Interviewer: The target is EsiB, a bacterial protein that binds secretory immunoglobulin A: MQMPSDDSLARRIESLRFAAEDGHVESMFLLGTAYAQGKGVPRDDALAARWFHQAARKGHARARTSLAYLYSVGRGVRRDPVLAYVLLSQAVAEGDPLARDLIVRLRRCLTPQQLKEAEKRVAKQLAGTR

The starting nanobody, numbered sequentially along its chain, is: QVQLVESGGGLVQAGDSLRLSCAASGRTSSTGTMAWFRQAPGKEREFVAAIISGFDLPYYADSVRGRFTISKDNAKNTVNLRMNSLKSEDTAIYYCAAAVFFYSGGLSSPENYDYWGQGTQVTVSS

The predicted pose of the binder on its target:
Amino acid sequence: MQMPSDDSLARRIESLRFAAEDGHVESMFLLGTAYAQGKGVPRDDALAARWFHQAARKGHARARTSLAYLYSVGRGVRRDPVLAYVLLSQAVAEGDPLARDLIVRLRRCLTPQQLKEAEKRVAKQLAGTR
Amino acid sequence: QVQLVESGGGLVQAGDSLRLSCAASGRTSSTGTMAWFRQAPGKEREFVAAIISGFDLPYYADSVRGRFTISKDNAKNTVNLRMNSLKSEDTAIYYCAAAVFFYSGGLSSPENYDYWGQGTQVTVSS
């Protein structure tokens, strides 16, 4: 709601960085978002992907959705829609409603071969752990 | 830096169709959501439609759902709004907008869009 000043935004980013490096999962996600937006820091999609990945490894569903988006469009990572589908499937299982909308659309953009590979990887993941 | 230029506005009669286009230039690979907003005289800018890039996932305001279609042409870096069954209430300046990344729960909020076009006038006479 509030539009923070540059100094306030910089302090918020530094606080997020400290907390994220200390393992706070929500701060990892918020820092990833800041890098993807270029708000309070120069935009850096590769760093965004790294922080989303760290948050996702700790079970953050929206971070997994955000990481999947970056893979689906090739921002900060090499485009990989099969991996994006697998990540979205995990985020759906973790309860992220945005992932439900996105996975329906992504499925329609996959080739039959890509969808087969994606569903095979999802099935293997469910049989193993996640 | 992204620059947005709208076209396709004009004067039409109620019931007509119209197609707006928004050409994006500059660092367009950095846009995650593109949207149309409109502003009628004396009213606040209101959300019309958005599309999440890469997924072509459209969202619509209730007032236009079923009548308007948003689509994106990735080859031309344009976003289009096809407006069918136009009503006098659709009279407004239509603005194209782009956000660098998508936000949960923020697609209809103008403050979440980083880039804006100059607008194109659509006038629907009865």

How does it sit?

Designer: The binder's CDR2 lies against target Y69, L102 and R105, while CDR3 reaches Q37, Y69 and L98. Binder S30 hydrogen-bonds to target R43, and binder D114 forms a salt bridge with target K39. All structures and outcomes here are computed and would need experiments to confirm them.

Interviewer: Is I52→L/F55→L a predicted improvement or a regression?

Designer: A large regression. These CDR2 residues both rest on target Y69, with F55 also reaching L102, R105 and L106. With leucines, the binder cannot be placed reliably.

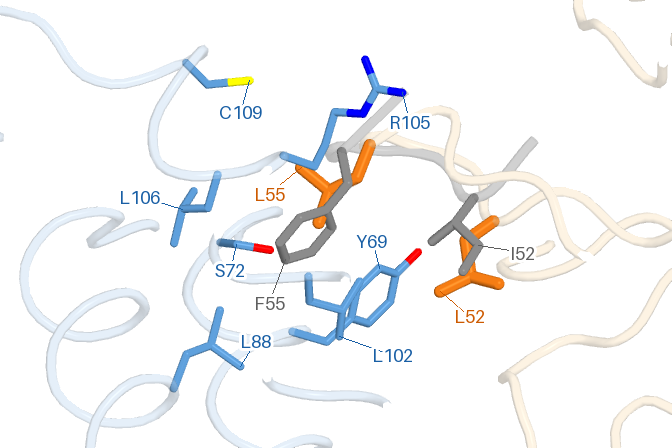
I52→L/F55→L near target Y69 and L102, with old side chains gray, new ones orange and target residues blue. Here and below, any dashes link polar atoms that lie close in one sampled model; a bond that most other predictions lack is treated as absent in the text.

Interviewer: Does T31→I do anything to predicted binding?

Designer: It strengthens it, giving a new parent sequence. Either side chain only grazes target Y69, so the effect may be indirect. Its CDR1 neighbor S30 gains a backbone hydrogen bond to target R75, though binder Y103 loses its bond to Q37.

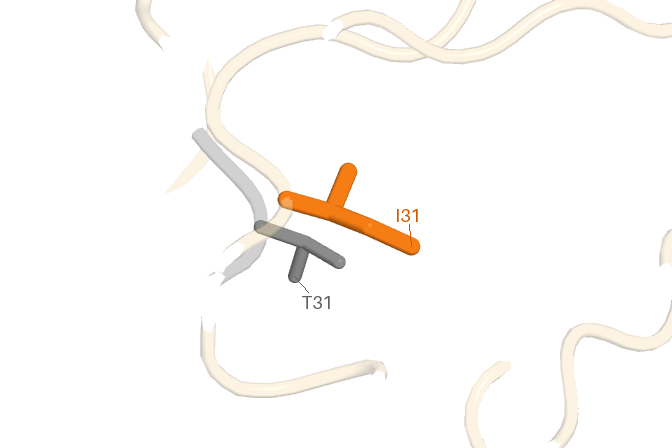
T31→I, with no target residue close enough to draw.

Interviewer: Is binding predicted to be better with F55→Y?

Designer: No, far worse, with no dependable placement. The added hydroxyl may be hard to accommodate among target Y69, L102 and L106.

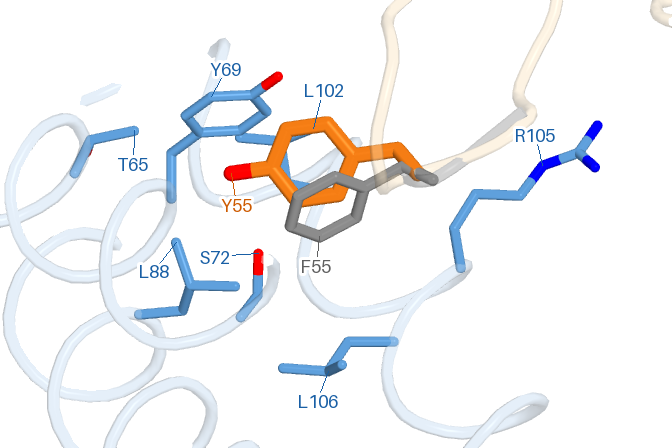
F55→Y laid onto the earlier pose, near target Y69, L102 and L106.

Interviewer: Is V100→F, in CDR3, a modelled gain or loss?

Designer: A gain, and it is kept. Valine touches target R43 and bonds to R75 through its backbone. Phenylalanine does both and also lies against Q37, which now hydrogen-bonds to the backbone of binder F100 and F101. The larger side chain may help seat the loop.

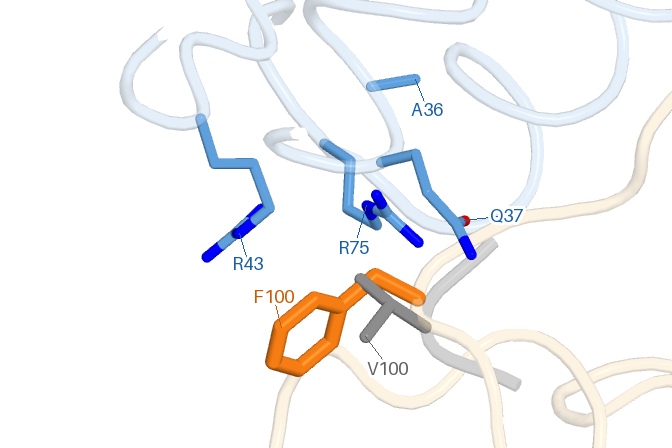
V100→F near target Q37, R43 and R75.

Interviewer: Does D56→N/F100→L affect predicted binding?

Designer: It weakens it greatly. In CDR2, N56 retains the backbone bond to target R105 but gives up a negative charge beside that arginine. L100 loses contact with Q37 and R43. Either could contribute.

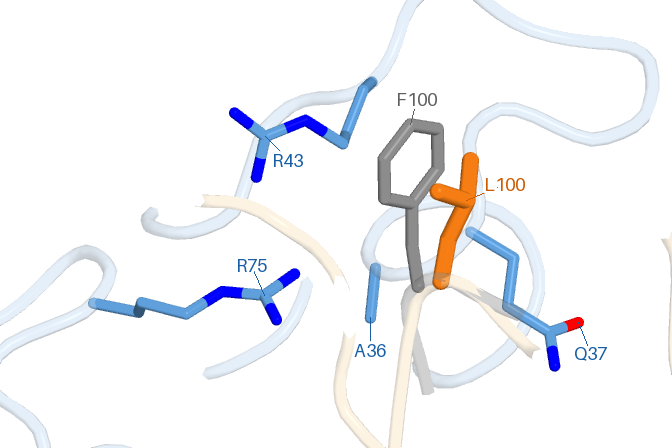
F100→L near target Q37, R43 and R75.

Interviewer: Should we expect better binding with Y59→F/F100→R?

Designer: No, far worse. Without its hydroxyl, CDR2 position 59 loses the hydrogen bond to target D101. R100 bonds to the backbone of Q37 but brings positive charge near R43 and R75, and binder S30 loses its bonds to both.

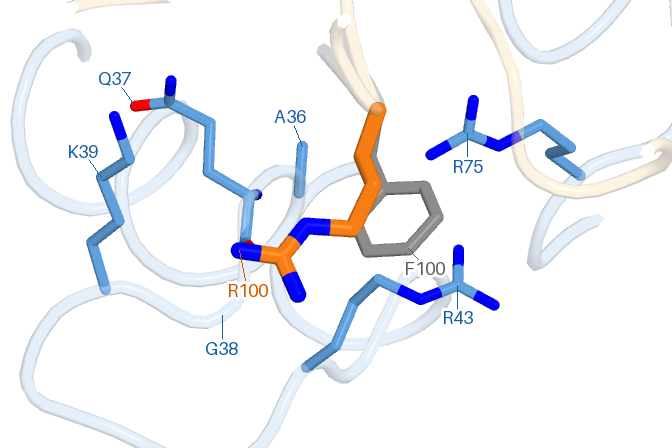
F100→R near target Q37, K39, R43 and R75.

Interviewer: Is S53→G/L57→F a predicted step forward or back?

Designer: A long step back. In CDR2, S53 makes a backbone bond to target Y69, and L57 nestles against D101, L102 and R105. Glycine might loosen the loop or the ring might crowd it, but the placement is too uncertain to tell.

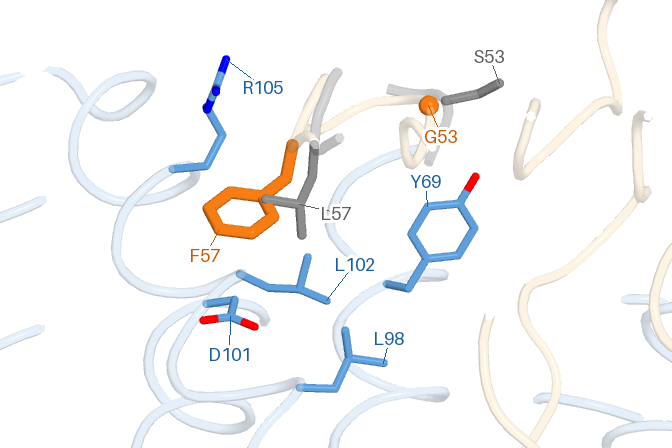
S53→G/L57→F near target Y69, D101, L102 and R105.

Interviewer: Does F102→Y/S104→P change modelled binding?

Designer: It weakens it sharply. Y102 still touches target Y69 and L98, while position 104 trades F29 for R62 and L98. Binder F100, Y103 and D114 lose interactions with Q37, so proline may be reshaping CDR3.

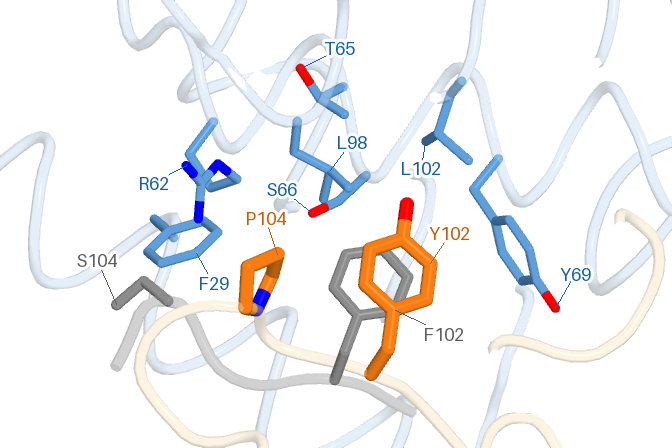
F102→Y/S104→P near target F29, R62, Y69 and L98.

Interviewer: Is predicted binding better with I52→L alone?

Designer: No, far worse. Leucine keeps target Y69 and adds L102, so the contacts don't explain it. Isoleucine's branching near the backbone may support CDR2.

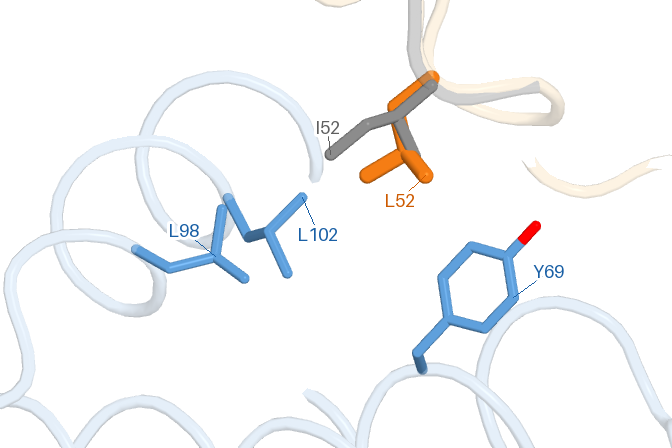
I52→L near target Y69, L98 and L102.

Interviewer: On the current parent sequence, is F55→Y a predicted improvement or regression?

Designer: A large regression again. The ring's fit against target Y69, L102 and L106 gives way to an uncertain placement, suggesting that this patch dislikes the hydroxyl.

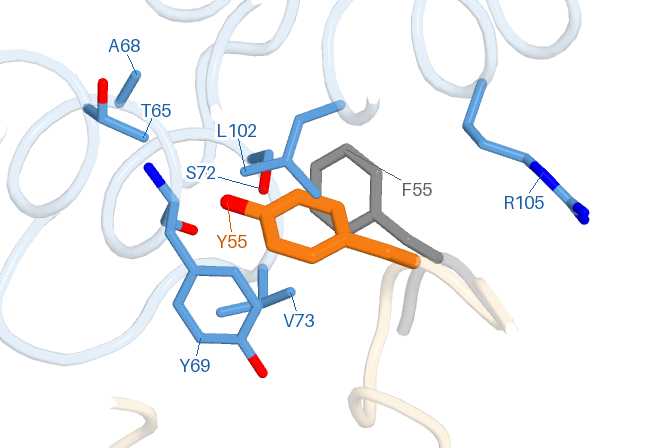
F55→Y laid onto the earlier pose, near target Y69, S72 and L102.

Interviewer: Does G32→A/D114→N alter predicted binding?

Designer: It strengthens it, and both carry forward. Alanine's methyl gives CDR1 firmer contact with target Y69. In CDR3, N114 gives up the K39 salt bridge and bonds to the backbone of Q37. The design gains even though binder F100 and F101 lose their backbone bonds to Q37.

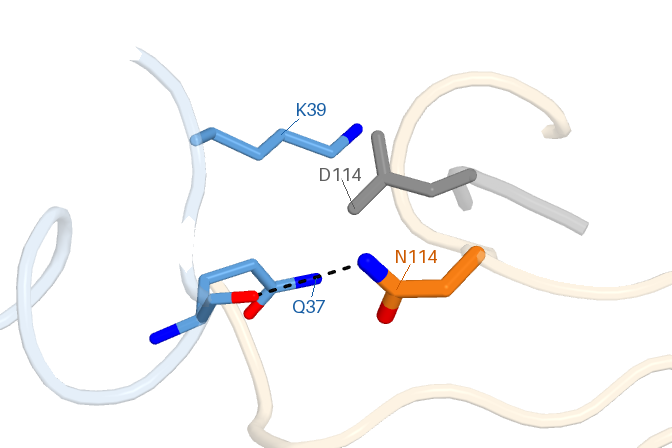
D114→N near target Q37 and K39.

Interviewer: Is binding expected to be better with F101→L?

Designer: No, worse. This CDR3 ring fills a pocket of target A36, Q37, F52, S66, Y69 and L70. Leucine lets go of Q37, S66 and L70, perhaps because its short, branched shape fits poorly.

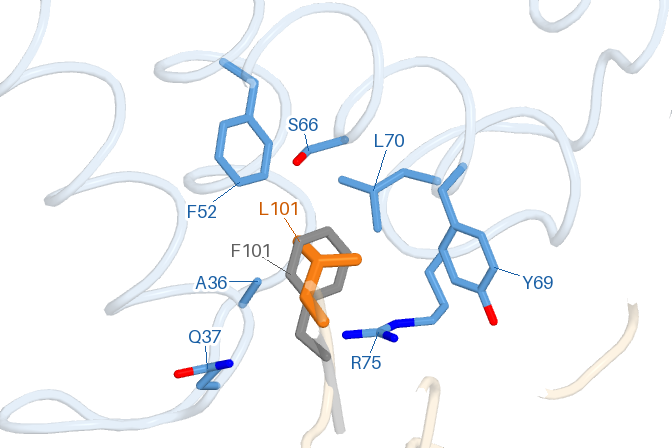
F101→L near target A36, Q37, F52, S66 and Y69.

Interviewer: Is G54→A/N112→F a computed gain or loss?

Designer: A gain, and both join the parent sequence. A54 in CDR2 just brushes target Y69 and V73. F112 in CDR3 keeps the backbone bond to Q37 and adds side-chain contact with it. The bonds from binder F100 and F101 to Q37 return, though neither edit can be credited alone.

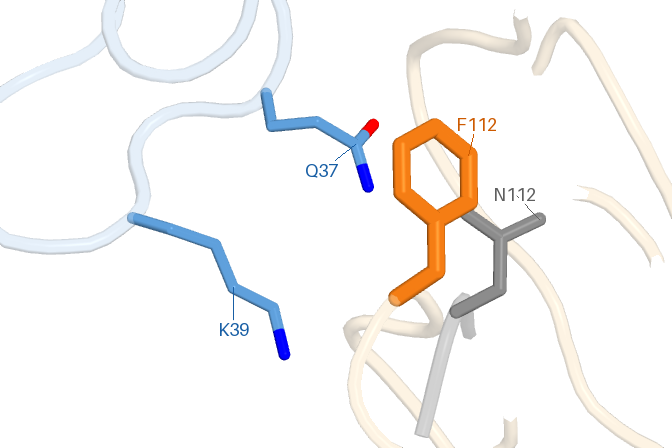
N112→F near target Q37 and K39.

Interviewer: Does F100→N/S104→R do anything to predicted binding?

Designer: Not really, so the parent sequence stays. N100 still touches target Q37 and R43 and bonds to Q37's backbone, suggesting that a ring isn't essential. R104 loses serine's contact with R62.

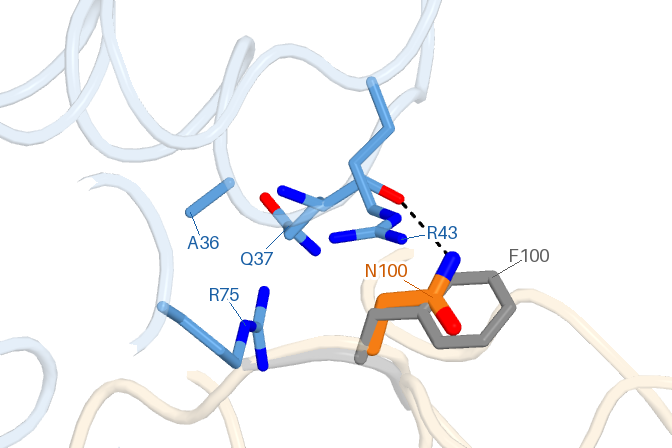
F100→N near target Q37, R43 and R75.

Interviewer: Is modelled binding better with E111→D?

Designer: No, about the same, and it isn't kept. This CDR3 residue bonds to target K39 through its backbone, which a shorter side chain leaves intact.

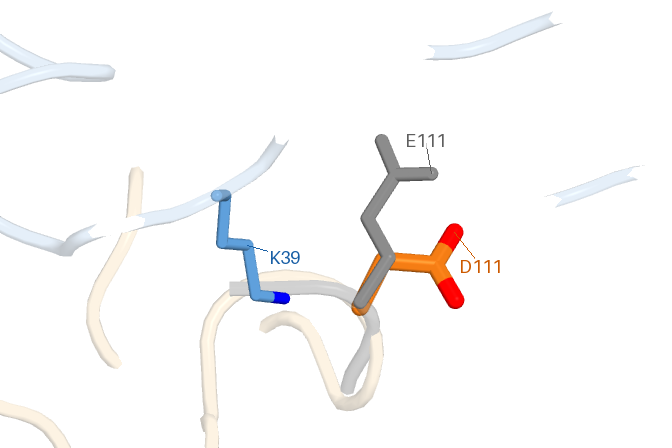
E111→D beside target K39.

Interviewer: Is F55→M/A99→H a predicted improvement or regression?

Designer: A large regression. Methionine keeps target L102 and R105 but loses Y69 and L106. H99 in CDR3 presses on Q37, which alanine only skims, and may displace binder F100 and F101, whose backbone bonds to it disappear.

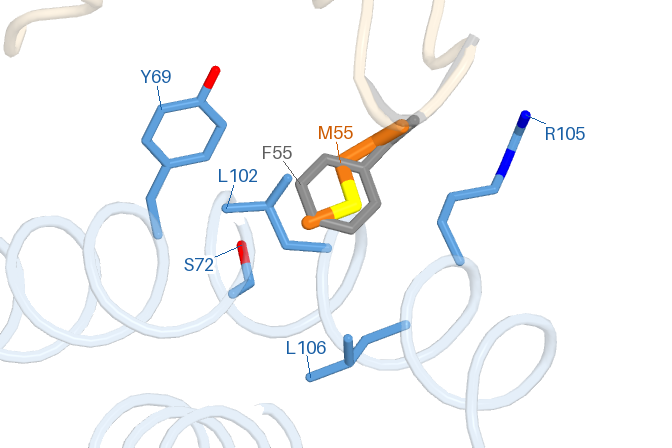
F55→M near target Y69, L102, R105 and L106.

Interviewer: Does A32→G/F100→V affect expected binding?

Designer: It weakens it. Restoring these starting residues loosens contact with target Y69 at position 32 and removes contact with R43 at position 100. Binder S30 also loses its bond to R43.

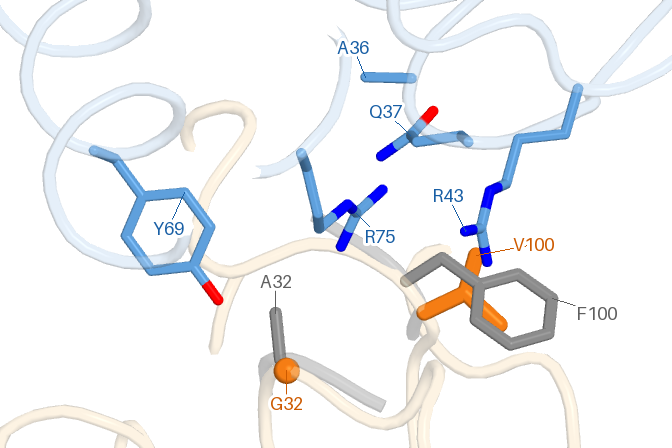
A32→G/F100→V near target Q37, R43 and Y69.

Interviewer: Is predicted binding better with S53→L/F101→M?

Designer: Yes, better, and both are kept. Neither residue at CDR2 position 53 has a steady target contact. M101 loses target T33, F52 and L70 but, unlike leucine, holds Q37 and S66. Its flexible chain may suit the pocket, though the contacts don't explain the gain, and L53 could contribute.

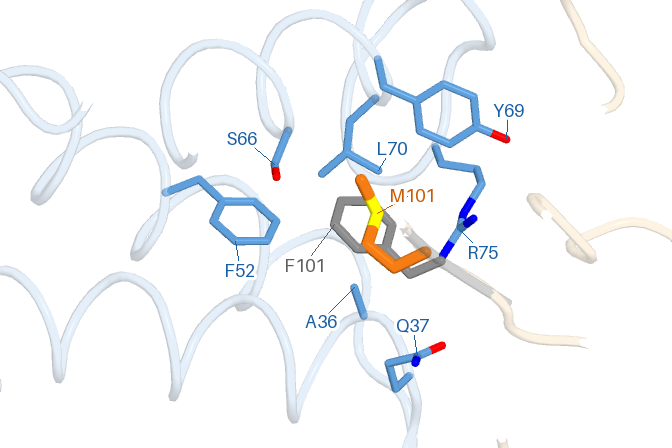
F101→M near target A36, Q37, S66 and Y69.

Interviewer: Which design is best overall?

Designer: That last one, predicted to bind far better than the start, with a confidently modelled interface. It carries T31→I/G32→A/S53→L/G54→A/V100→F/F101→M/N112→F/D114→N: QVQLVESGGGLVQAGDSLRLSCAASGRTSSIATMAWFRQAPGKEREFVAAIILAFDLPYYADSVRGRFTISKDNAKNTVNLRMNSLKSEDTAIYYCAAAFMFYSGGLSSPEFYNYWGQGTQVTVSS

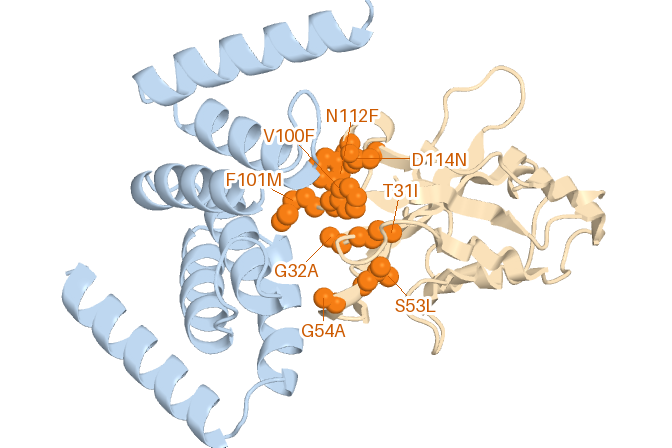
The final complex, target pale blue and binder pale orange, with side chains changed from the start as orange spheres.

Interviewer: What does this target want from a binder?

Designer: The predictions favor a conserved, hydrophobic CDR2 core: I52, with F55 and L57 against the target's Y69, L102 and R105 patch, and Y59 nearby bonding to D101. In CDR1, the preferred designs have I31 and a small A32 against Y69.

CDR3 does best gathered around target Q37. That means a residue at 100 that reaches both Q37 and R43, preferably phenylalanine, then methionine or phenylalanine at 101, with F112 and N114 alongside. The K39 salt bridge appears dispensable.

The clearest things to avoid are leucine at 52 or 101 and tyrosine at 55. Leucine or methionine at 55, leucine or arginine at 100, and proline at 104 also look unfavorable, though they appear only in paired edits.